# Reshaping a minibinder against a fungal phosphatase

The target was 2,3-diketo-5-methylthio-1-phosphopentane phosphatase from Neocallimastigaceae, or possibly one domain of it: MVKYFVFTDFDGTLSLTDTGAKVIDVCFGYENRKAFDKLILDKVRTYTDCVAEMWDSVNLSWEEAKELIKDAEIDPYFNEFQKHCKEHNIPIAILSSGLIKLIHEVLHKYLSDEELNKIQIFANDHTIGPDGHWKIIYKDDSELGHDKGKSIEEVKSKDPELKIIFIGDGISDISASKHADYLFAKEGRTLQRWCEQENIPYHPYTTFEDIWKVLETIV

The starting design was an 87-residue minibinder: MSLSFFKLDPKDEKEVEELLDEEKNGGADEMLKNMSDEELEDLLDFIDKIFKYINHGHGHKFSDDEIELLRKLFLLVMYYKGDFKFF

Modelled complex:
Amino acid sequence: MVKYFVFTDFDGTLSLTDTGAKVIDVCFGYENRKAFDKLILDKVRTYTDCVAEMWDSVNLSWEEAKELIKDAEIDPYFNEFQKHCKEHNIPIAILSSGLIKLIHEVLHKYLSDEELNKIQIFANDHTIGPDGHWKIIYKDDSELGHDKGKSIEEVKSKDPELKIIFIGDGISDISASKHADYLFAKEGRTLQRWCEQENIPYHPYTTFEDIWKVLETIV
Amino acid sequence: MSLSFFKLDPKDEKEVEELLDEEKNGGADEMLKNMSDEELEDLLDFIDKIFKYINHGHGHKFSDDEIELLRKLFLLVMYYKGDFKFF
Repeated sequence: MVKYFVFTDFDGTLSLTDTGAKVIDVCFGYENRKAFDKLILDKVRTYTDCVAEMWDSVNLSWEEAKELIKDAEIDPYFNEFQKHCKEHNIPIAILSSGLIKLIHEVLHKYLSDEELNKIQIFANDHTIGPDGHWKIIYKDDSELGHDKGKSIEEVKSKDPELKIIFIGDGISDISASKHADYLFAKEGRTLQRWCEQENIPYHPYTTFEDIWKVLETIV
Repeated sequence: MSLSFFKLDPKDEKEVEELLDEEKNGGADEMLKNMSDEELEDLLDFIDKIFKYINHGHGHKFSDDEIELLRKLFLLVMYYKGDFKFF
């Protein structure tokens, strides 16, 4: 019997809102964040230095951050997707460059505690200092602060026979996509174009309903 | 790099050749930041066609440096289109 494990990105994939960007943009500013993304792209500054400075700029209380993201939504078919995965004994984990407490806050509105507790979350963390400024705590010491591929390999090391299903949308998902036996890339987004560019097999999708329609023919 | 072999719209060929020449010198930023979303999408479609050509047995017609330059241009166009983010 083949065993499967689903890994999904959060922001832009499971979540329809980029909650990290929303929080950063209130304090650091959208144009400043975009300028920092350009410095990373041009290799003038490292990803981890830039992103740490973005988070250092945030001085919201936790309650203010929760209010800011209160309307964040997830894919409307995720609850059904999770149910199908449970019926087939397929665990789900989240791989994110975002902050675990923000991810929990969004999911808590759509999932019961039991449903949420069954999802393993690999993400960065943060603290809020006595001066009120936030500080990111990276998941690992890789160039991206969280190498999503490394997180997949950690799970596979405990069960090498797992077939990996990865669901993503962006450039940060390229590392994880290389570990997937079944790759789903969001239609019209950067990961899809990268797969076409590099001639990597993948399944396009728009919602988690599209993903399950493919998976039910495989699992 | 000459793109005339792709038999594309001559306007698009010239525009991309100019962008590639600018990127060799450290950036095509001025040209790209002034493009509309539609122009950026057309440029991405053109780059996709180049990679299809490369992937269908014609990669030997391009140096490794030329392929890397095309990858850099792709990422830069995605950045200005707003579909590319590190965060």

The site combined charged and polar target residues, including Lys38, Arg193 and Gln197, with hydrophobic ones such as Leu41 and Ile171. The binder met them mainly through its third and fourth helices and its C-terminal loop.

Every structure and outcome here is a computed prediction, untested by experiment. Each design was made from the current lead and compared with it, and its replacements were kept only if it did better.

## F51Y + F87T

Scoring F51Y + F87T suggested far poorer binding. The binder's Phe51, in helix 3, had rested on target Gln197, and its terminal Phe87 on target Ile24, Arg33 and Val51. Threonine offers much less hydrophobic surface than phenylalanine, but the variant could not be placed reliably, so the cause stayed open.

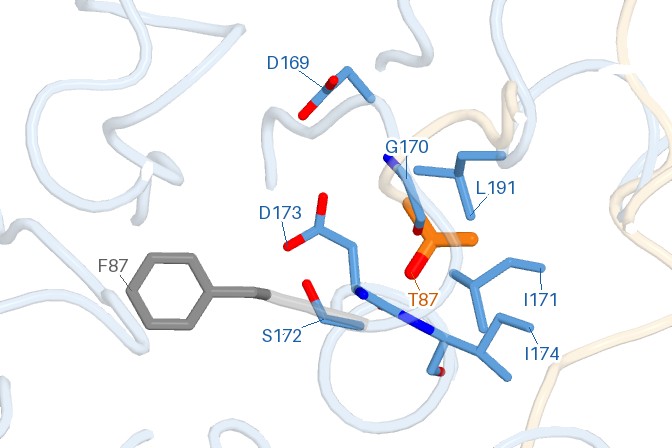
F87T laid onto the earlier pose, with the old side chain gray, the new one orange and target residues including Asp169, Ile171 and Ile174 blue. Only one of the repeated predictions is pictured each time, with dashes for its possible hydrogen bonds; only those that persist from model to model count as bonds in the text.

## L44R + D48T

Swapped into the current lead, L44R + D48T severely impaired predicted binding. Both helix 3 positions had engaged target Arg193, Leu44 by packing and Asp48 through a salt bridge. No dependable structure emerged, though adding a positive charge and removing a negative one beside an arginine plausibly caused repulsion.

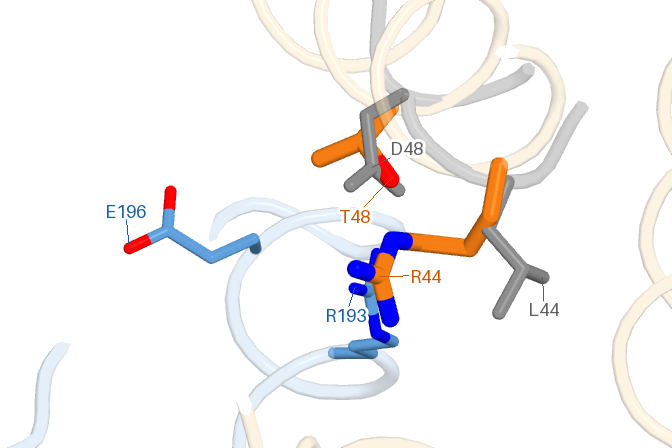
L44R + D48T overlaid on the earlier pose, with target Arg193 and Glu196.

## Y79F + F87I

Following Y79F + F87I, the modelled complex was about equally stable. In helix 4, Phe79 kept the tyrosine's packing against target Lys34, Asp37, Lys38 and Leu41, suggesting the hydroxyl was dispensable. The binder's Ile87 covered the same patch as the old ring and also reached target Ala21 and Met54. Neither was kept.

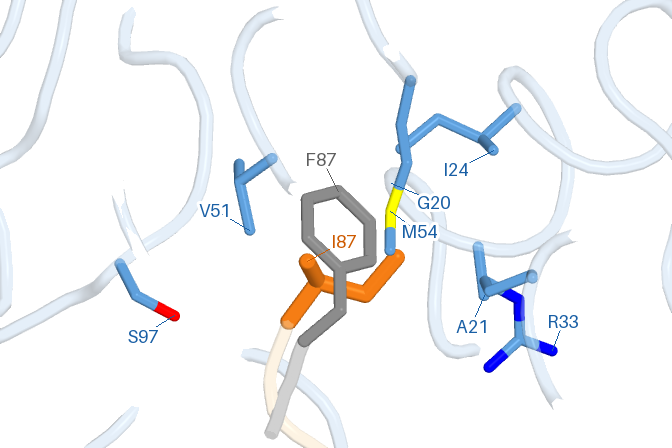
F87I with target Ala21, Ile24, Arg33, Val51 and Met54.

## E41R + F51R

The prediction for E41R + F51R pointed to much weaker binding. In helix 3, Glu41 had paired with target Arg193, and Phe51 had lain against target Gln197. The new arrangement was uncertain, but extra positive charge probably suited the region around Arg193 poorly.

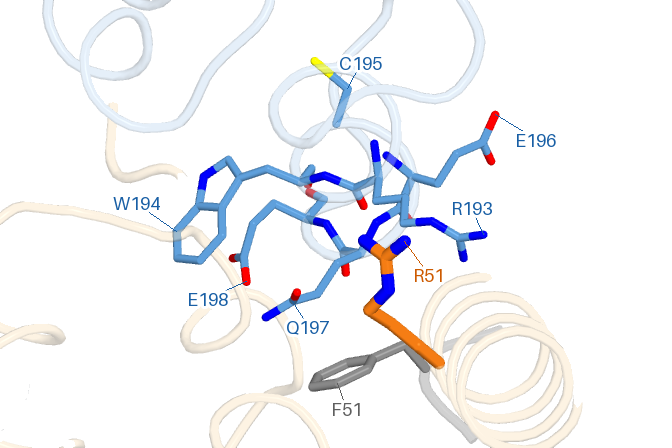
F51R laid onto the earlier pose, with target Arg193 through Glu198.

## M78V + F84L

Introducing M78V + F84L boosted predicted binding, and this design became the current lead. Val78 in helix 4 still touched target Thr190, and Leu84 in the loop still met target Leu41 and Ile171. Nearby, the binder's Phe86 gained contact with target Asp37. Smaller hydrophobic side chains may have let the loop settle better, though neither replacement could be credited alone.

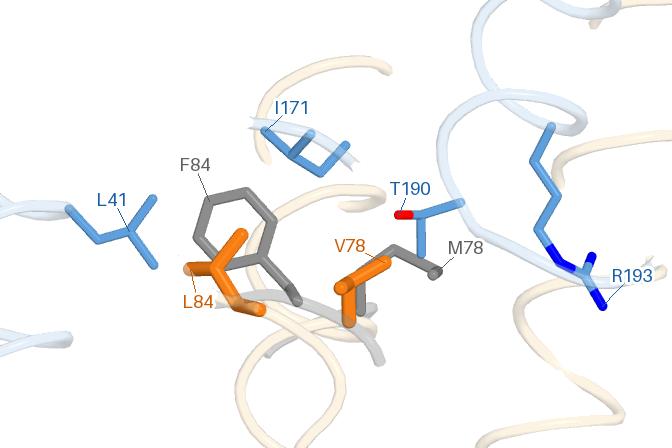
M78V + F84L with target Leu41, Ile171, Thr190 and Arg193.

## D45Y + F87E

After D45Y + F87E, the complex was predicted to be far less stable. Asp45 in helix 3 had formed a salt bridge with target Arg193, while the binder's Phe87 had covered target Gly20, Ala21, Ile24 and Arg33. With no trustworthy pose to inspect, both the missing acid and the new charge at a largely nonpolar patch were plausible causes.

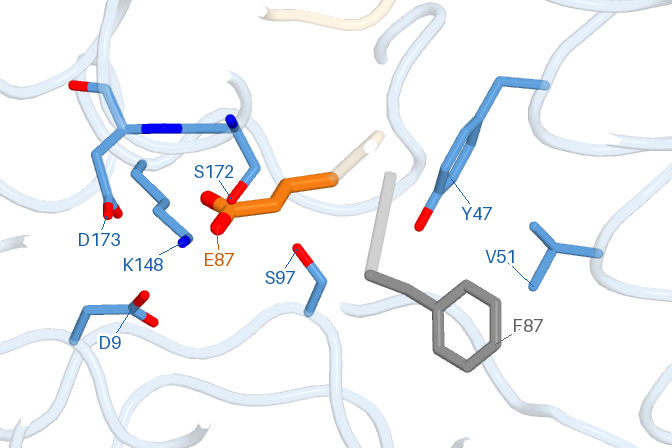
F87E overlaid on the earlier pose, with target Tyr47, Val51, Lys148 and Asp173.

## L44V + N55Q

Scoring L44V + N55Q suggested much poorer binding. On helix 3, Leu44 had leaned on target Arg193, and Asn55 had hydrogen-bonded to the target backbone at Glu196 and Gln197. Both replacements preserved chemistry but altered reach, which may have mattered, although the binder's placement was too uncertain to tell.

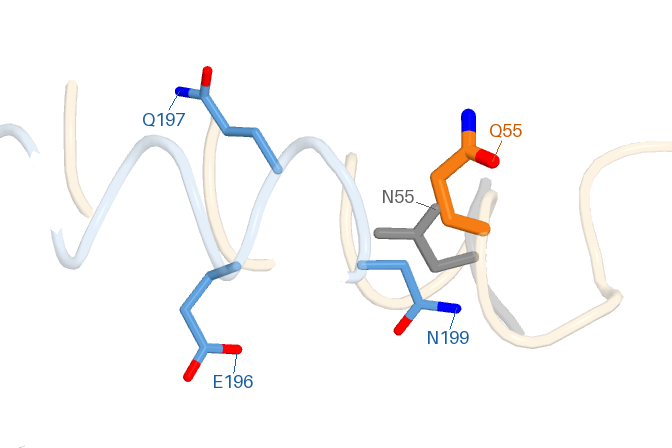
N55Q laid onto the earlier pose, with target Glu196, Gln197 and Asn199.

## D45Q + F86Y

Swapped into the current lead, D45Q + F86Y hardly altered predicted binding and was set aside. The loop's Tyr86 still met target Ile40, Leu41 and Tyr47, though no longer Asp37. The binder's Gln45 gave up the salt bridge to target Arg193, perhaps tolerably because other acids remained nearby.

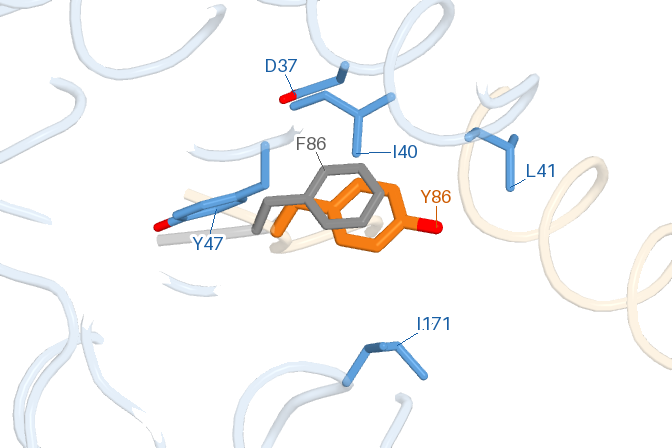
F86Y with target Asp37, Ile40, Leu41 and Tyr47.

## D29Y + L84V

Following D29Y + L84V, the modelled complex was much less stable and had no well-defined arrangement. Asp29 in helix 2 had formed a salt bridge with target Lys38, which tyrosine cannot reproduce. Valine at binder position 84 may also have been too short to reach target Leu41 and Ile171.

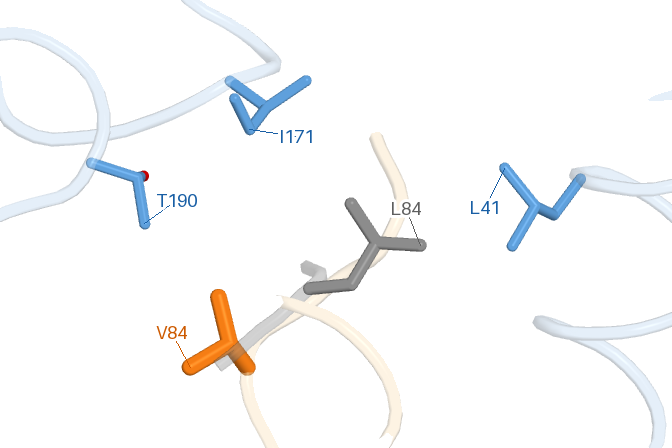
L84V overlaid on the earlier pose, with target Leu41, Ile171 and Thr190.

## F51Q + N55Q

Evaluating F51Q + N55Q suggested poorer binding in the model. Both helix 3 glutamines still contacted target Gln197, but position 55 lost its hydrogen bond to the backbone of target Glu196. That bond had also vanished harmlessly with D45Q + F86Y, so the contacts did not clearly explain the decline.

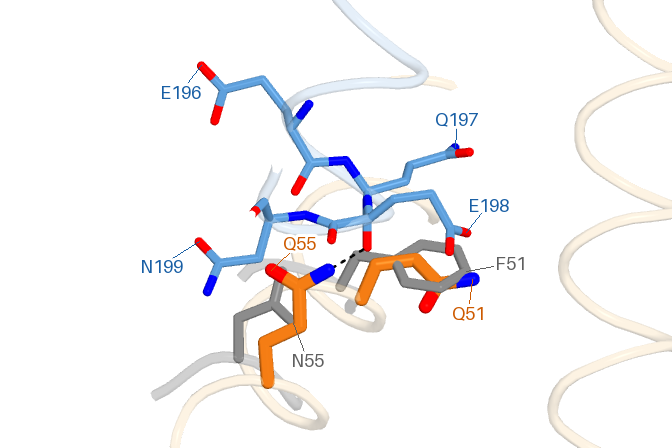
F51Q + N55Q with target Glu196 through Asn199.

## E41F + F86L

Placed in the current lead, E41F + F86L sharply impaired predicted binding. The binder's Glu41 had paired with target Arg193, and its Phe86 had nestled among target Asp37, Ile40, Leu41 and Tyr47. Losing either the charge or the ring could have been responsible, and there was no reliable structure to consult.

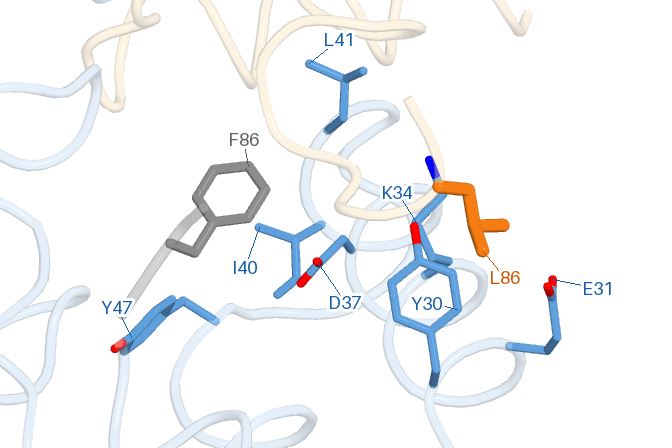
F86L laid onto the earlier pose, with target Asp37, Ile40, Leu41 and Tyr47.

## F74Q + K85V

With F74Q + K85V, the computed complex was about as stable as before, so the current lead stayed. In helix 4, Gln74 lost the ring's contact with target Trp194 but hydrogen-bonded to target Gln197. In the loop, Val85 only grazed target Asp18, the lysine's former salt-bridge partner. The binder's Glu41 and Asp45 also let go of target Arg193, and the contacts left it unclear why these losses cost so little.

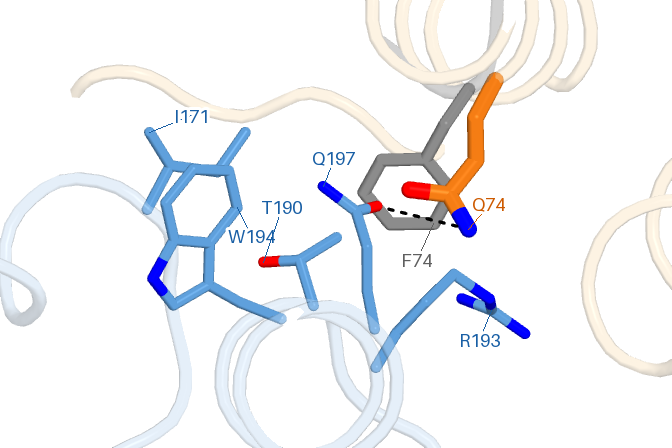
F74Q with target Arg193, Trp194 and Gln197.

## D29A + F86Y

The prediction for D29A + F86Y indicated far poorer binding, with no credible docked position. Because F86Y had been tolerated alongside D45Q, suspicion fell on D29A. Like the earlier tyrosine at that position, alanine removed the binder's charge partner for target Lys38.

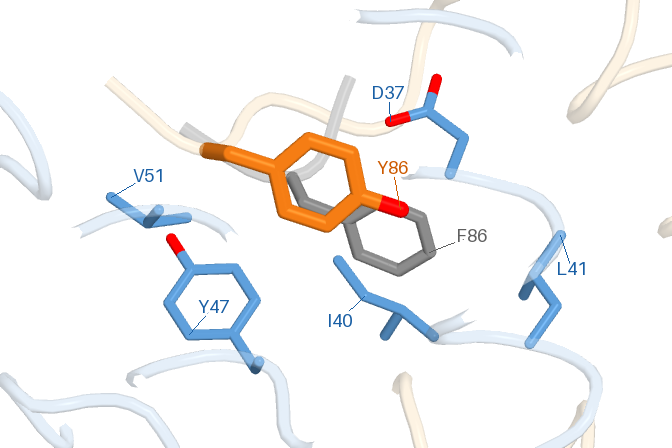
F86Y with target Asp37, Ile40, Leu41, Tyr47 and Val51.

## L3E + L75F

Swapped in together, L3E + L75F boosted predicted binding, and both were carried forward. In helix 4, Leu75 had touched target Leu41 and Ile171, whereas Phe75 lay against Ile171, Ile174 and Trp194. The binder's neighbouring Phe74 also gained contact with target Ile171. Position 3, in the binder's N-terminal loop, made no lasting target contact before or after, so the larger ring was the likelier contributor, though it was not tested alone.

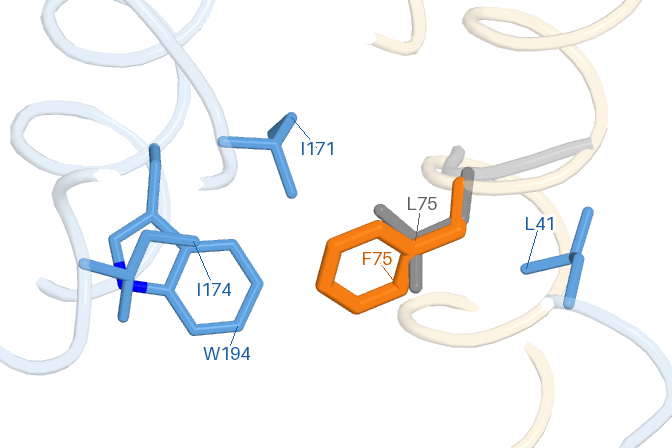
L75F with target Leu41, Ile171, Ile174 and Trp194.

## F74H + F75Y

Following F74H + F75Y, the predicted complex was far less stable. The binder's His74 hydrogen-bonded to target Gln197 but lost Ile171 and Trp194. Its Tyr75 left target Ile174 and Trp194, touching Leu41 and Ile171. Since a polar residue had been tolerated at position 74 in an earlier design, the hydroxyl at 75 may have been the poorer match for this hydrophobic patch.

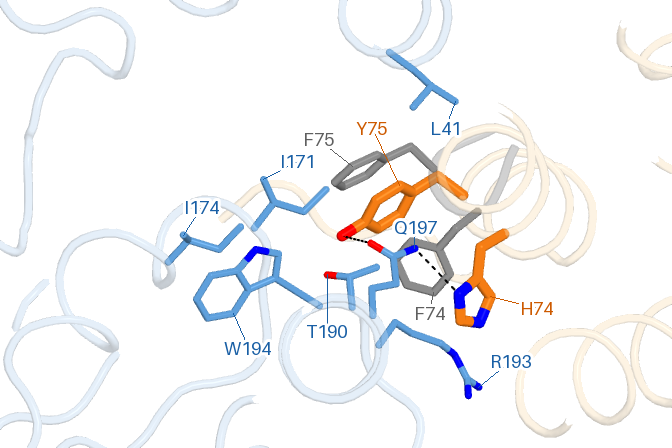
F74H + F75Y with target Leu41, Ile171, Ile174, Trp194 and Gln197.

## E41I + K85W

Scoring E41I + K85W suggested essentially unchanged binding, and neither was kept. The binder's Ile41 lost the salt bridge to target Arg193. Its Trp85 settled against target Arg33, whereas the lysine had only brushed Asp18 and Ser172. The effects may have cancelled, or both may have been small.

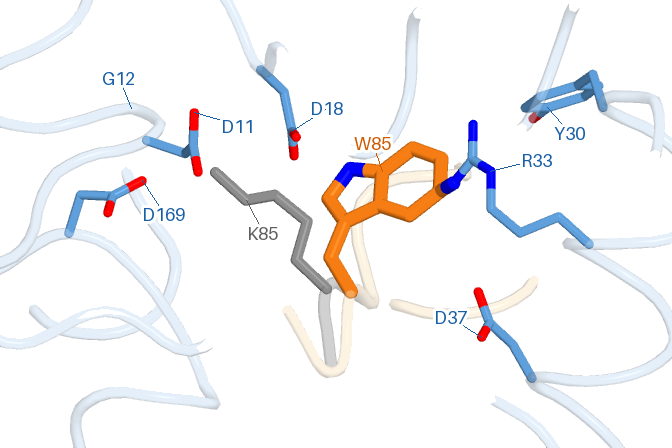
K85W with target Asp18, Arg33 and Asp169.

## D48V + Y79F

Added to the current lead, D48V + Y79F improved predicted binding, and both were kept. Val48 in helix 3 traded a salt bridge with target Arg193 for packing against Glu196 and Gln197. The binder's Phe79 retained its packing but lost the hydrogen bond to the backbone of target Lys34. Y79F had made little difference alongside F87I, hinting that valine helped by covering the nonpolar stems of its new neighbours.

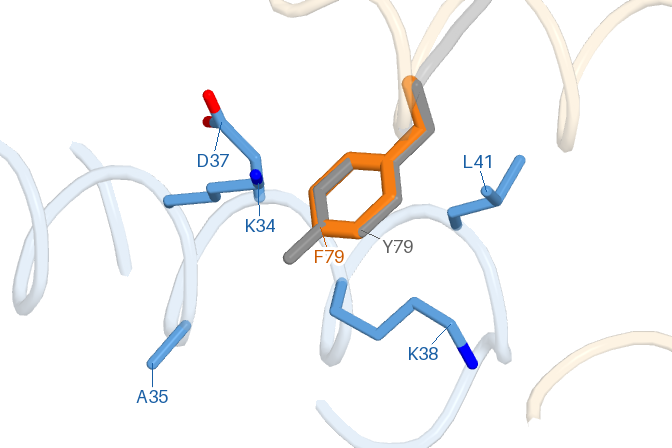
Y79F with target Lys34, Asp37, Lys38 and Leu41.

## The final design

The best design overall combined L3E + D48V + L75F + M78V + Y79F + F84L: MSESFFKLDPKDEKEVEELLDEEKNGGADEMLKNMSDEELEDLLDFIVKIFKYINHGHGHKFSDDEIELLRKLFFLVVFYKGDLKFF

It was predicted to bind far better than the starting design, and its interface was modelled with confidence.

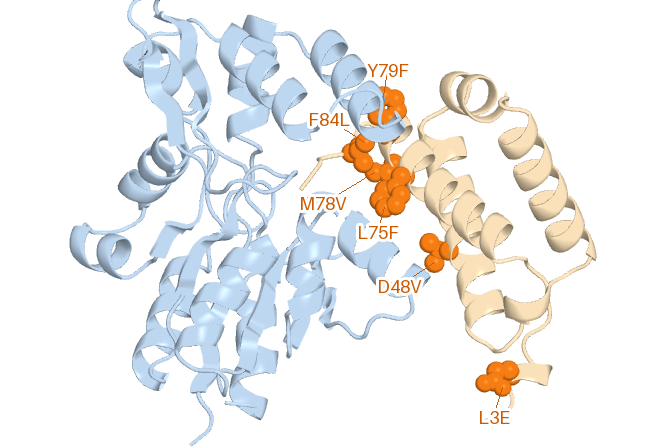
The final complex, with the target pale blue, the binder pale orange and side chains that differ from the start as orange spheres.

## What this target wants from a binder

The predictions favored a hydrophobic face on the binder's helix 4, with Phe75 against target Ile171, Ile174 and Trp194, an aromatic ring at 79 over target Lys38 and Leu41, and a compact Val78 on target Thr190. In the binder's loop, they favored leucine at 84, an aromatic residue at 86 and a hydrophobic one at 87. Positions 74 and 85 were more forgiving.

Around that face, they favored complementary charges, with binder Asp29 opposite target Lys38 and helix 3 acids opposite target Arg193. Each of the acids at 41, 45 and 48 could be given up in some design, and the best had valine at 48. It also retained Leu44 against target Arg193, and Phe51 and Asn55 against target Gln197. Every design that altered one of those three fared worse.

The predictions argued against adding arginine near target Arg193, removing the binder's Asp29, shortening its Leu44 or Leu84, or putting polar groups at its positions 75 and 87. Because the replacements always came in pairs, each of these single-position preferences remains an inference.